# Fitting a minibinder to a charged surface of loops

How can a helical binder grip loops that mix charged groups with aromatic rings? Covering a ring shields it from water, but burying a charge is costly unless a partner takes the water's place. This site, on a low-complexity protein from a Poribacteria bacterium, sets that problem for a 63-residue minibinder.

Target sequence: MAVSEHTIRADAVAEFVELRDTYLRGADLDDARLSFADLREAQLMDATMRDAQLNGADLRGAHLWRVDLTGSDLRAARMQGAQFGDAVLTSADLTGATLAGACLEGTVLTGVTLIACDLTGATYDDQTVLPDGFLPDQAGMIRIHWDQEKITPTSAQ

Starting binder: MKSIEEVVKEILKADRKEMRKILEENKDRLDDIIYYMDKLNSKPLKFRFVYRRMGKIIDEIRK

Computed backbone of the complex, before any changes:
Amino acid sequence: MAVSEHTIRADAVAEFVELRDTYLRGADLDDARLSFADLREAQLMDATMRDAQLNGADLRGAHLWRVDLTGSDLRAARMQGAQFGDAVLTSADLTGATLAGACLEGTVLTGVTLIACDLTGATYDDQTVLPDGFLPDQAGMIRIHWDQEKITPTSAQ
Amino acid sequence: MKSIEEVVKEILKADRKEMRKILEENKDRLDDIIYYMDKLNSKPLKFRFVYRRMGKIIDEIRK
């Protein structure tokens, strides 16, 4: 069943919901129950999803710029290629999640649980806040530079 | 008056100073520009750079 932003609100119960490609900019999804939801390529820019249940959700390619995912449950979520630019994931649980190729420029990951999380090829920059003791090189993450008025694609991978 | 498509094409090529000027000149159409950019939202690094910068400038304009 497709669910519009008018039917998904804070505390919503929407497990397994089909929201692929849905335009949800600025939605208030705090405390929403979205476990196993299909959110592929959903446009969630500026949404709040604090304390949301997203365990097992499919977020591949989702547009999550500036989303607030503070305290959310993202265990085993599929987030390959998702765009988290300037998002806040403070204290989120990403145990077993896949972020391969995700874009994490400017993302705040303070206090995030990353056990068994696949970050291979995820990008980050000097504004990304990583958990204490986290080693992005060992995780296969790619550092990018862009506040130099130029993007230098020649040596970056 | 330029179309939203034409304005977005200019934004995609603009440096920071030029982008701010374009966005300020189109202050009454910012939601239309945002929506158009959201539909273009793509994975190339150059687009992500522009999109991120635009968002920050719009926040400053609306402050």

All structures and binding changes here are computed predictions, not measurements. Each step alters the working design, meaning the best so far. Target residues are labelled as such, and all others belong to the binder.

## Step 1

Problem: Is predicted binding enhanced by F49Q/G55Y?

Solution: Yes, enhanced. In helix 4, Gly55 offers only a backbone hydrogen bond to target Arg66, whereas Tyr55 lies against target Trp65, Arg66 and Asp86, hydrogen-bonding to the last. Gln49 keeps phenylalanine's contact with target Trp146 but leaves target Ile151. Either substitution could be responsible, and both enter the working design.

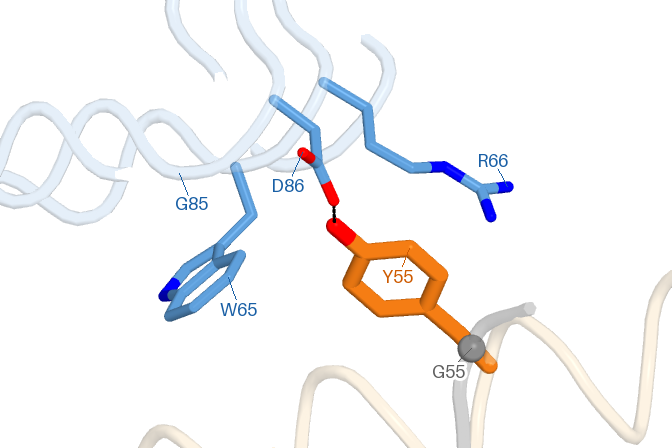
G55Y near target Trp65, Arg66 and Asp86, with the old side chain gray, the new one orange and target residues blue. These views use one predicted model apiece and draw its polar contacts as dashes; some don't hold up in repeat predictions, and the text doesn't count them.

## Step 2

Problem: Say we engineer R48V/K56Y into the binder. Gain, loss, or no real change in predicted binding?

Solution: A large loss. Arg48 in helix 4 rests on target Trp65 and Cys103 and forms a salt bridge with target Glu105, while Lys56 only grazes the surface. The variant cannot be placed reliably, plausibly because valine lacks arginine's reach and charge.

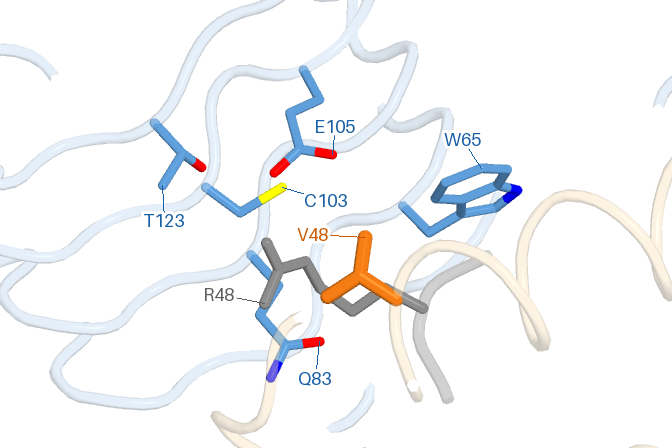
R48V near target Trp65, Cys103 and Glu105.

## Step 3

Problem: Verdict on S42L/Y51M?

Solution: Detrimental, as modelled. Met51 in helix 4 still meets target Trp65 but lacks tyrosine's hydrogen bond to target Arg25, and Tyr55 loses hold of target Asp86. Loop position 42 stays peripheral, so the lost polar contacts seem the likelier cause.

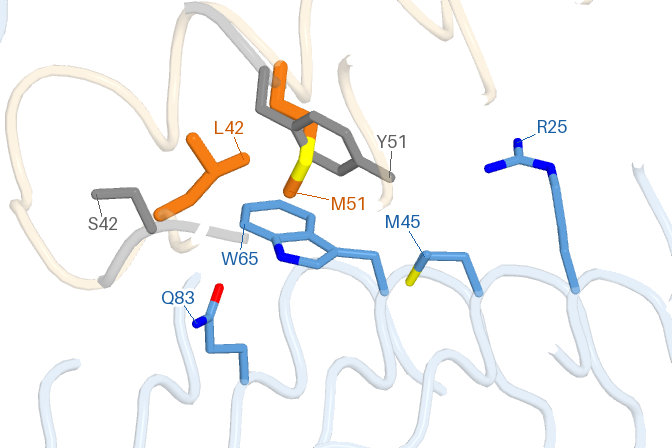
S42L/Y51M with target Arg25, Trp65 and Gln83.

## Step 4

Problem: What is the predicted binding consequence of L45A/Y55M?

Solution: Decline. In helix 4, the shorter Ala45 keeps target Trp146 but loses target Ile144, and Met55 retains only target Arg66. New contacts elsewhere, including a hydrogen bond from Gln49 to target Glu105, apparently fail to compensate.

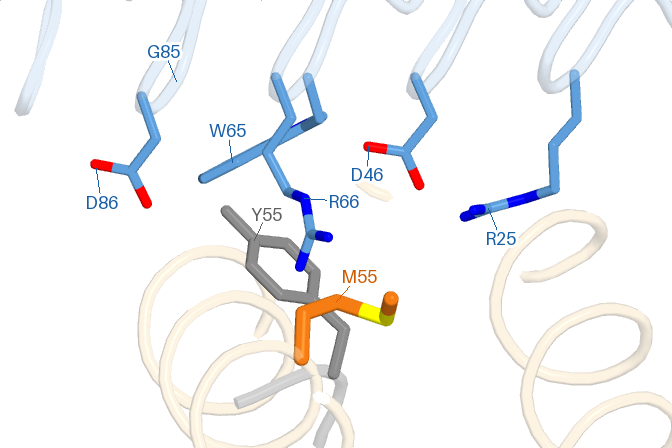
Y55M beside target Trp65, Arg66 and Asp86.

## Step 5

Problem: Does D15A/R48K enhance computed binding?

Solution: No, it is greatly diminished. Lys48 preserves the salt bridge to target Glu105 but loses target Cys103, and the binder shifts position. Loop residue 15 has no stable contact in either form, which suggests that charge alone is insufficient at position 48.

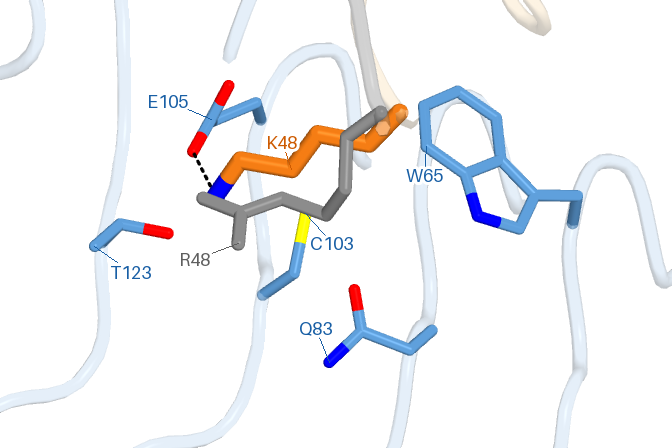
R48K beside target Trp65, Cys103 and Glu105.

## Step 6

Problem: Suppose we introduce K43M/R48K. Is a gain, a loss, or no real change expected?

Solution: A large loss. Met43 gives up the loop lysine's glancing contacts, and Lys48 again misses target Cys103. Neither step isolates R48K, but together they suggest that arginine's broad, flat guanidinium group fits here better than lysine's amine.

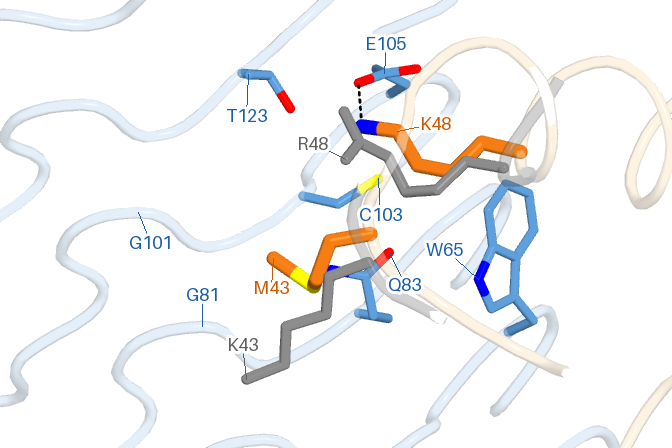
K43M/R48K with target Trp65, Gln83, Cys103 and Glu105.

## Step 7

Problem: What is the verdict on D32E/N41Q?

Solution: Beneficial, by prediction. Each side chain grows by a methylene group. Gln41, in the loop, touches and hydrogen-bonds to target His63 just as asparagine does, and position 32 in helix 3 stays off the interface. The contacts do not explain the gain. Both substitutions carry forward.

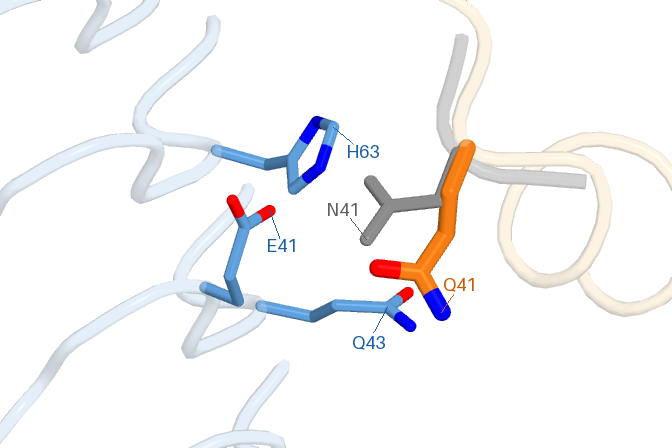
N41Q near target Glu41, Gln43 and His63.

## Step 8

Problem: In brief, what does K46N/R52W do to modelled binding?

Solution: A steep decline. Arg52 in helix 4 pairs with target Asp86 and Asp125 while leaning on target Trp65 and Trp146. Bulky, neutral tryptophan cannot make those salt bridges, which may be why no dependable binding arrangement emerges. Lys46 has no lasting contact to lose.

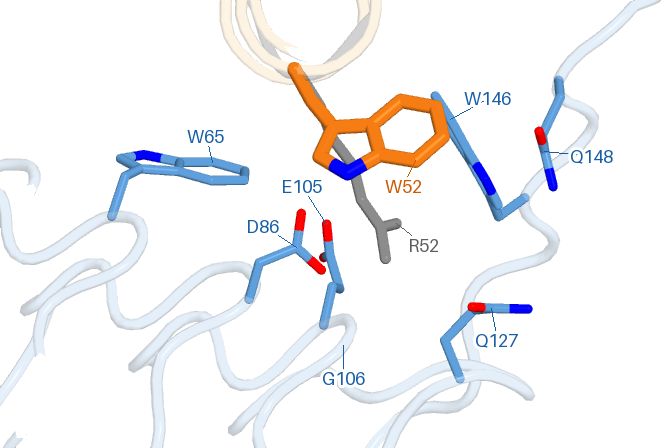
R52W overlaid on the earlier pose, near target Trp65, Asp86 and Trp146.

## Step 9

Problem: Is predicted binding enhanced by Y36G/K63A?

Solution: Yes, enhanced. Neither position 36 in helix 3 nor terminal position 63 steadily contacts the target, before or after, so the effect is presumably indirect. Arg16 gains a backbone-to-backbone hydrogen bond with target Glu149, and Gln49 bonds to the backbone of target Asp147, although Gln41 loses its bond to target His63. Both substitutions join the working design.

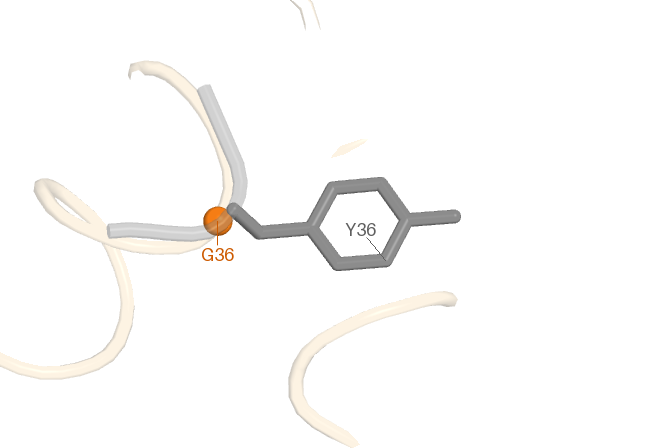
Y36G, with no target residue near enough to draw.

## Step 10

Problem: Say we build in R16K/Q49F. Gain, loss, or no real change in computed binding?

Solution: A large loss. Phe49 regains target Ile151 but cannot reproduce glutamine's hydrogen bonds to the backbone of target His145 and Asp147. Lys16 in helix 2 loses target Glu149. This stretch of the target seems to reward hydrogen bonding over extra hydrophobic contact.

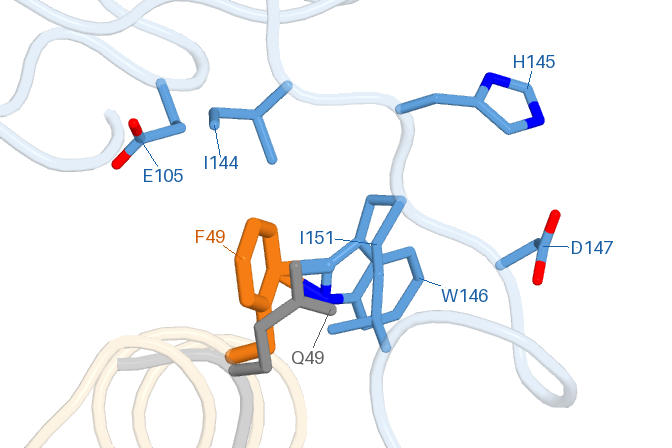
Q49F among target His145, Trp146, Asp147 and Ile151.

## Step 11

Problem: Verdict on Q41A/R53K?

Solution: Strongly detrimental in the prediction. Arg53 in helix 4 hydrogen-bonds to the backbone of target Asp147 and Gln148, whereas lysine, with fewer donor groups, merely brushes that loop. Ala41 also loses glutamine's contact with target His63. Either loss could matter.

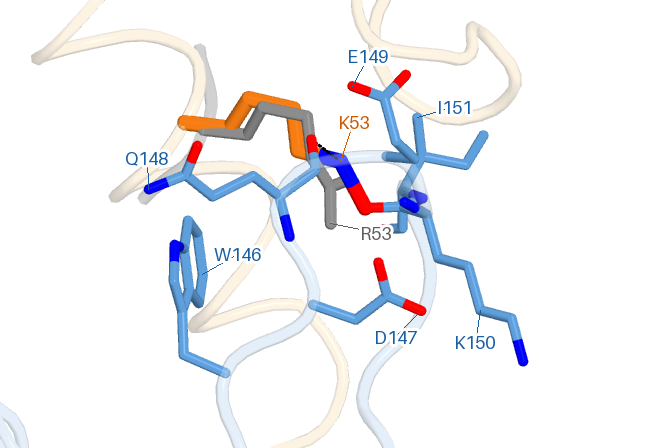
R53K beside target Asp147, Gln148 and Lys150.

## Step 12

Problem: How would you sum up the expected binding consequence of D38Y/Q41V?

Solution: A sharp decline. Asp38 in helix 3 hydrogen-bonds to target Tyr23 and pairs with target Arg25. Tyrosine removes that charge and adds bulk, while Val41 may fall short of target His63. These remain inferences, since the variant's placement is uncertain.

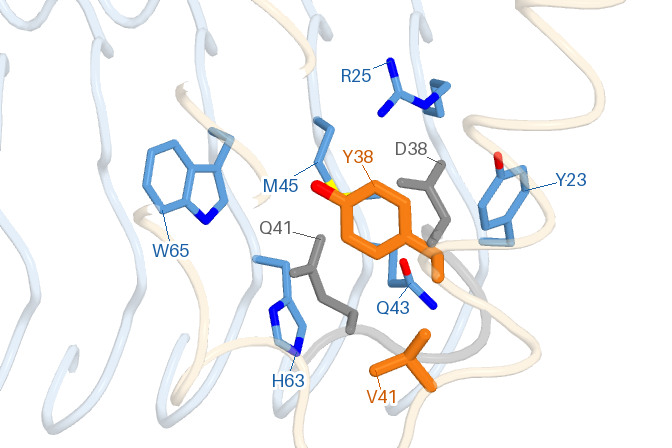
D38Y/Q41V overlaid on the earlier pose, near target Tyr23, Arg25 and His63.

## Step 13

Problem: Does D38F/R48E enhance modelled binding?

Solution: No, it is severely diminished. The substitutions remove the salt-bridge partners of target Arg25 and Glu105, and Glu48 would probably repel the latter. No trustworthy complex is predicted.

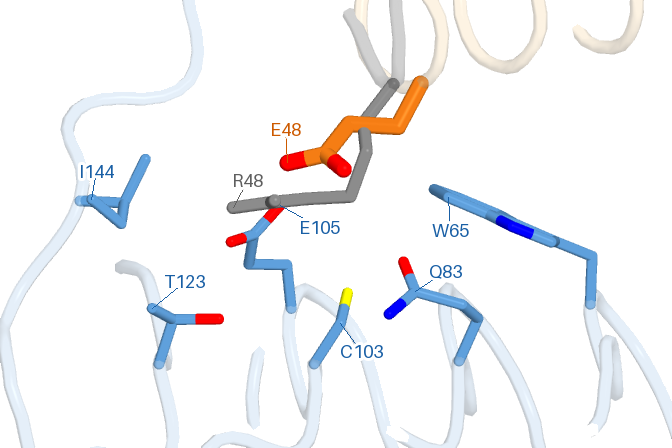
R48E overlaid on the earlier pose, near target Trp65, Cys103 and Glu105.

## Step 14

Problem: Suppose we make Y55H/K56Y. Gain, loss, or no real change in predicted binding?

Solution: A large loss. His55 gains a hydrogen bond to target Arg25 but leaves target Trp65 and Asp86. Lys56, which now forms a salt bridge with target Asp86, gives way to a tyrosine that hydrogen-bonds to target Asp86 and Gln127. Neutral bonds may be a poor substitute for that charge.

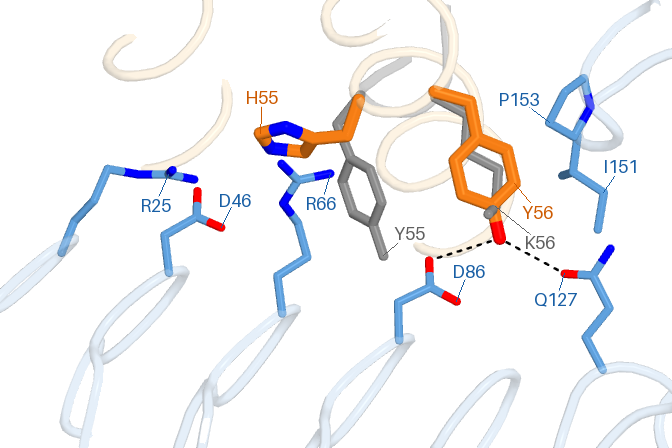
Y55H/K56Y with target Arg25, Arg66, Asp86 and Gln127.

## Step 15

Problem: What is the verdict on R16Y/I34D?

Solution: Highly detrimental, as computed. Ile34 in helix 3 rests against target Arg25, and Arg16 against target Glu149. Aspartate might seem a natural partner for arginine, yet the variant finds no convincing placement. Lost nonpolar packing or disruption around position 16 could be responsible.

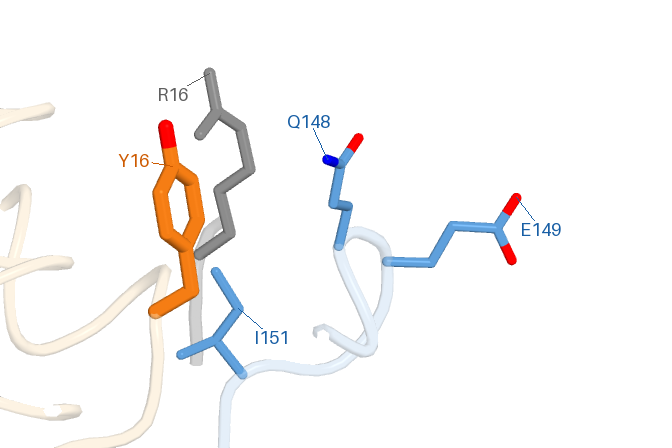
R16Y near target Gln148, Glu149 and Ile151.

## Step 16

Problem: What is the predicted binding consequence of E32D/Y55N?

Solution: None. Asn55 keeps target Arg66 while giving up target Trp65 and Asp86, and position 32 remains out of contact. With the result about level, the tyrosine ring appears less essential than its contacts suggest. The working design keeps Glu32 and Tyr55.

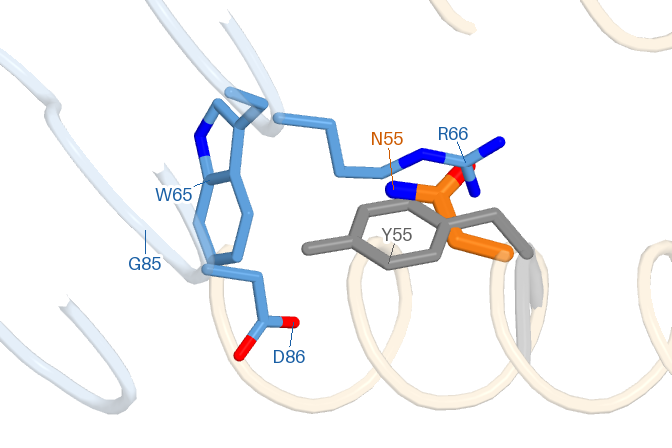
Y55N beside target Trp65, Arg66 and Asp86.

## Step 17

Problem: Is computed binding enhanced by Y35W/R52V?

Solution: No, greatly diminished. Tryptophan enlarges the helix 3 residue that meets target Tyr23, while valine cannot replace Arg52's salt bridges to target Asp86 and Asp125. As in step 8, the binder's placement becomes unreliable, which points toward Arg52 without isolating it.

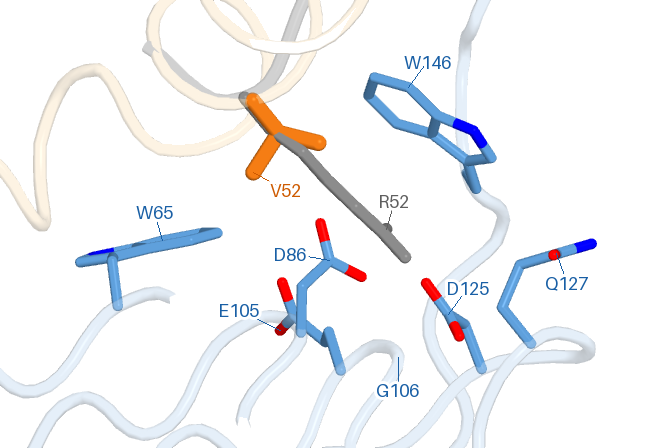
R52V overlaid on the earlier pose, near target Trp65, Asp86 and Asp125.

## Step 18

Problem: Say we engineer in D38E/R48H. Gain, loss, or no real change in modelled binding?

Solution: A large loss. Glu38 keeps its charge but may be too long for the fit against target Tyr23 and Arg25. His48, shorter than arginine and mostly neutral, is probably a poorer partner for target Glu105. No reliable complex emerges to test either idea.

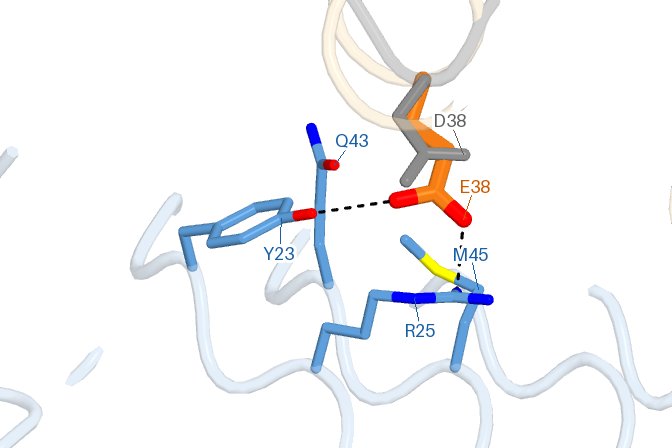
D38E near target Tyr23, Arg25 and Met45.

## The resulting design

The best design comes from step 9 and carries D32E/Y36G/N41Q/F49Q/G55Y/K63A. Its predicted binding is far better than the starting binder's, and its interface is modelled with confidence.

Final sequence: MKSIEEVVKEILKADRKEMRKILEENKDRLDEIIYGMDKLQSKPLKFRQVYRRMYKIIDEIRA

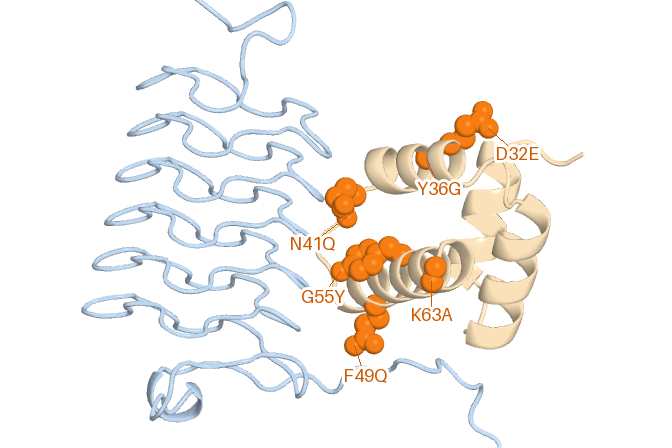
The final complex, with the target pale blue, the binder pale orange and side chains that differ from the start as orange spheres.

## What this target wants

The predictions favor a helix 4 rich in long, positive side chains. Arg48 and Arg52 both cover target Trp65 while pairing with nearby acids, and Lys56 adds a salt bridge to target Asp86. Alongside them, the hydrogen-bond donors Gln49 and Arg53 engage the target backbone between His145 and Gln148, with Arg16 holding neighboring target Glu149.

Around target Tyr23 and Arg25, the favored arrangement is a short acid at position 38, supported by packing from Ile34 and Tyr35 and a hydrogen bond from Tyr51. Leucine appears to suit position 45 and glutamine position 41, while position 55 seems to accept tyrosine or asparagine.

The predictions argue against replacing Asp38, Arg48 or Arg52, and against trading hydrogen bonds for hydrophobic contact. Even swaps that preserve charge at positions 16, 38, 48 and 53 appear only in much poorer variants. Because substitutions always come in pairs here, each preference for an individual residue remains an inference.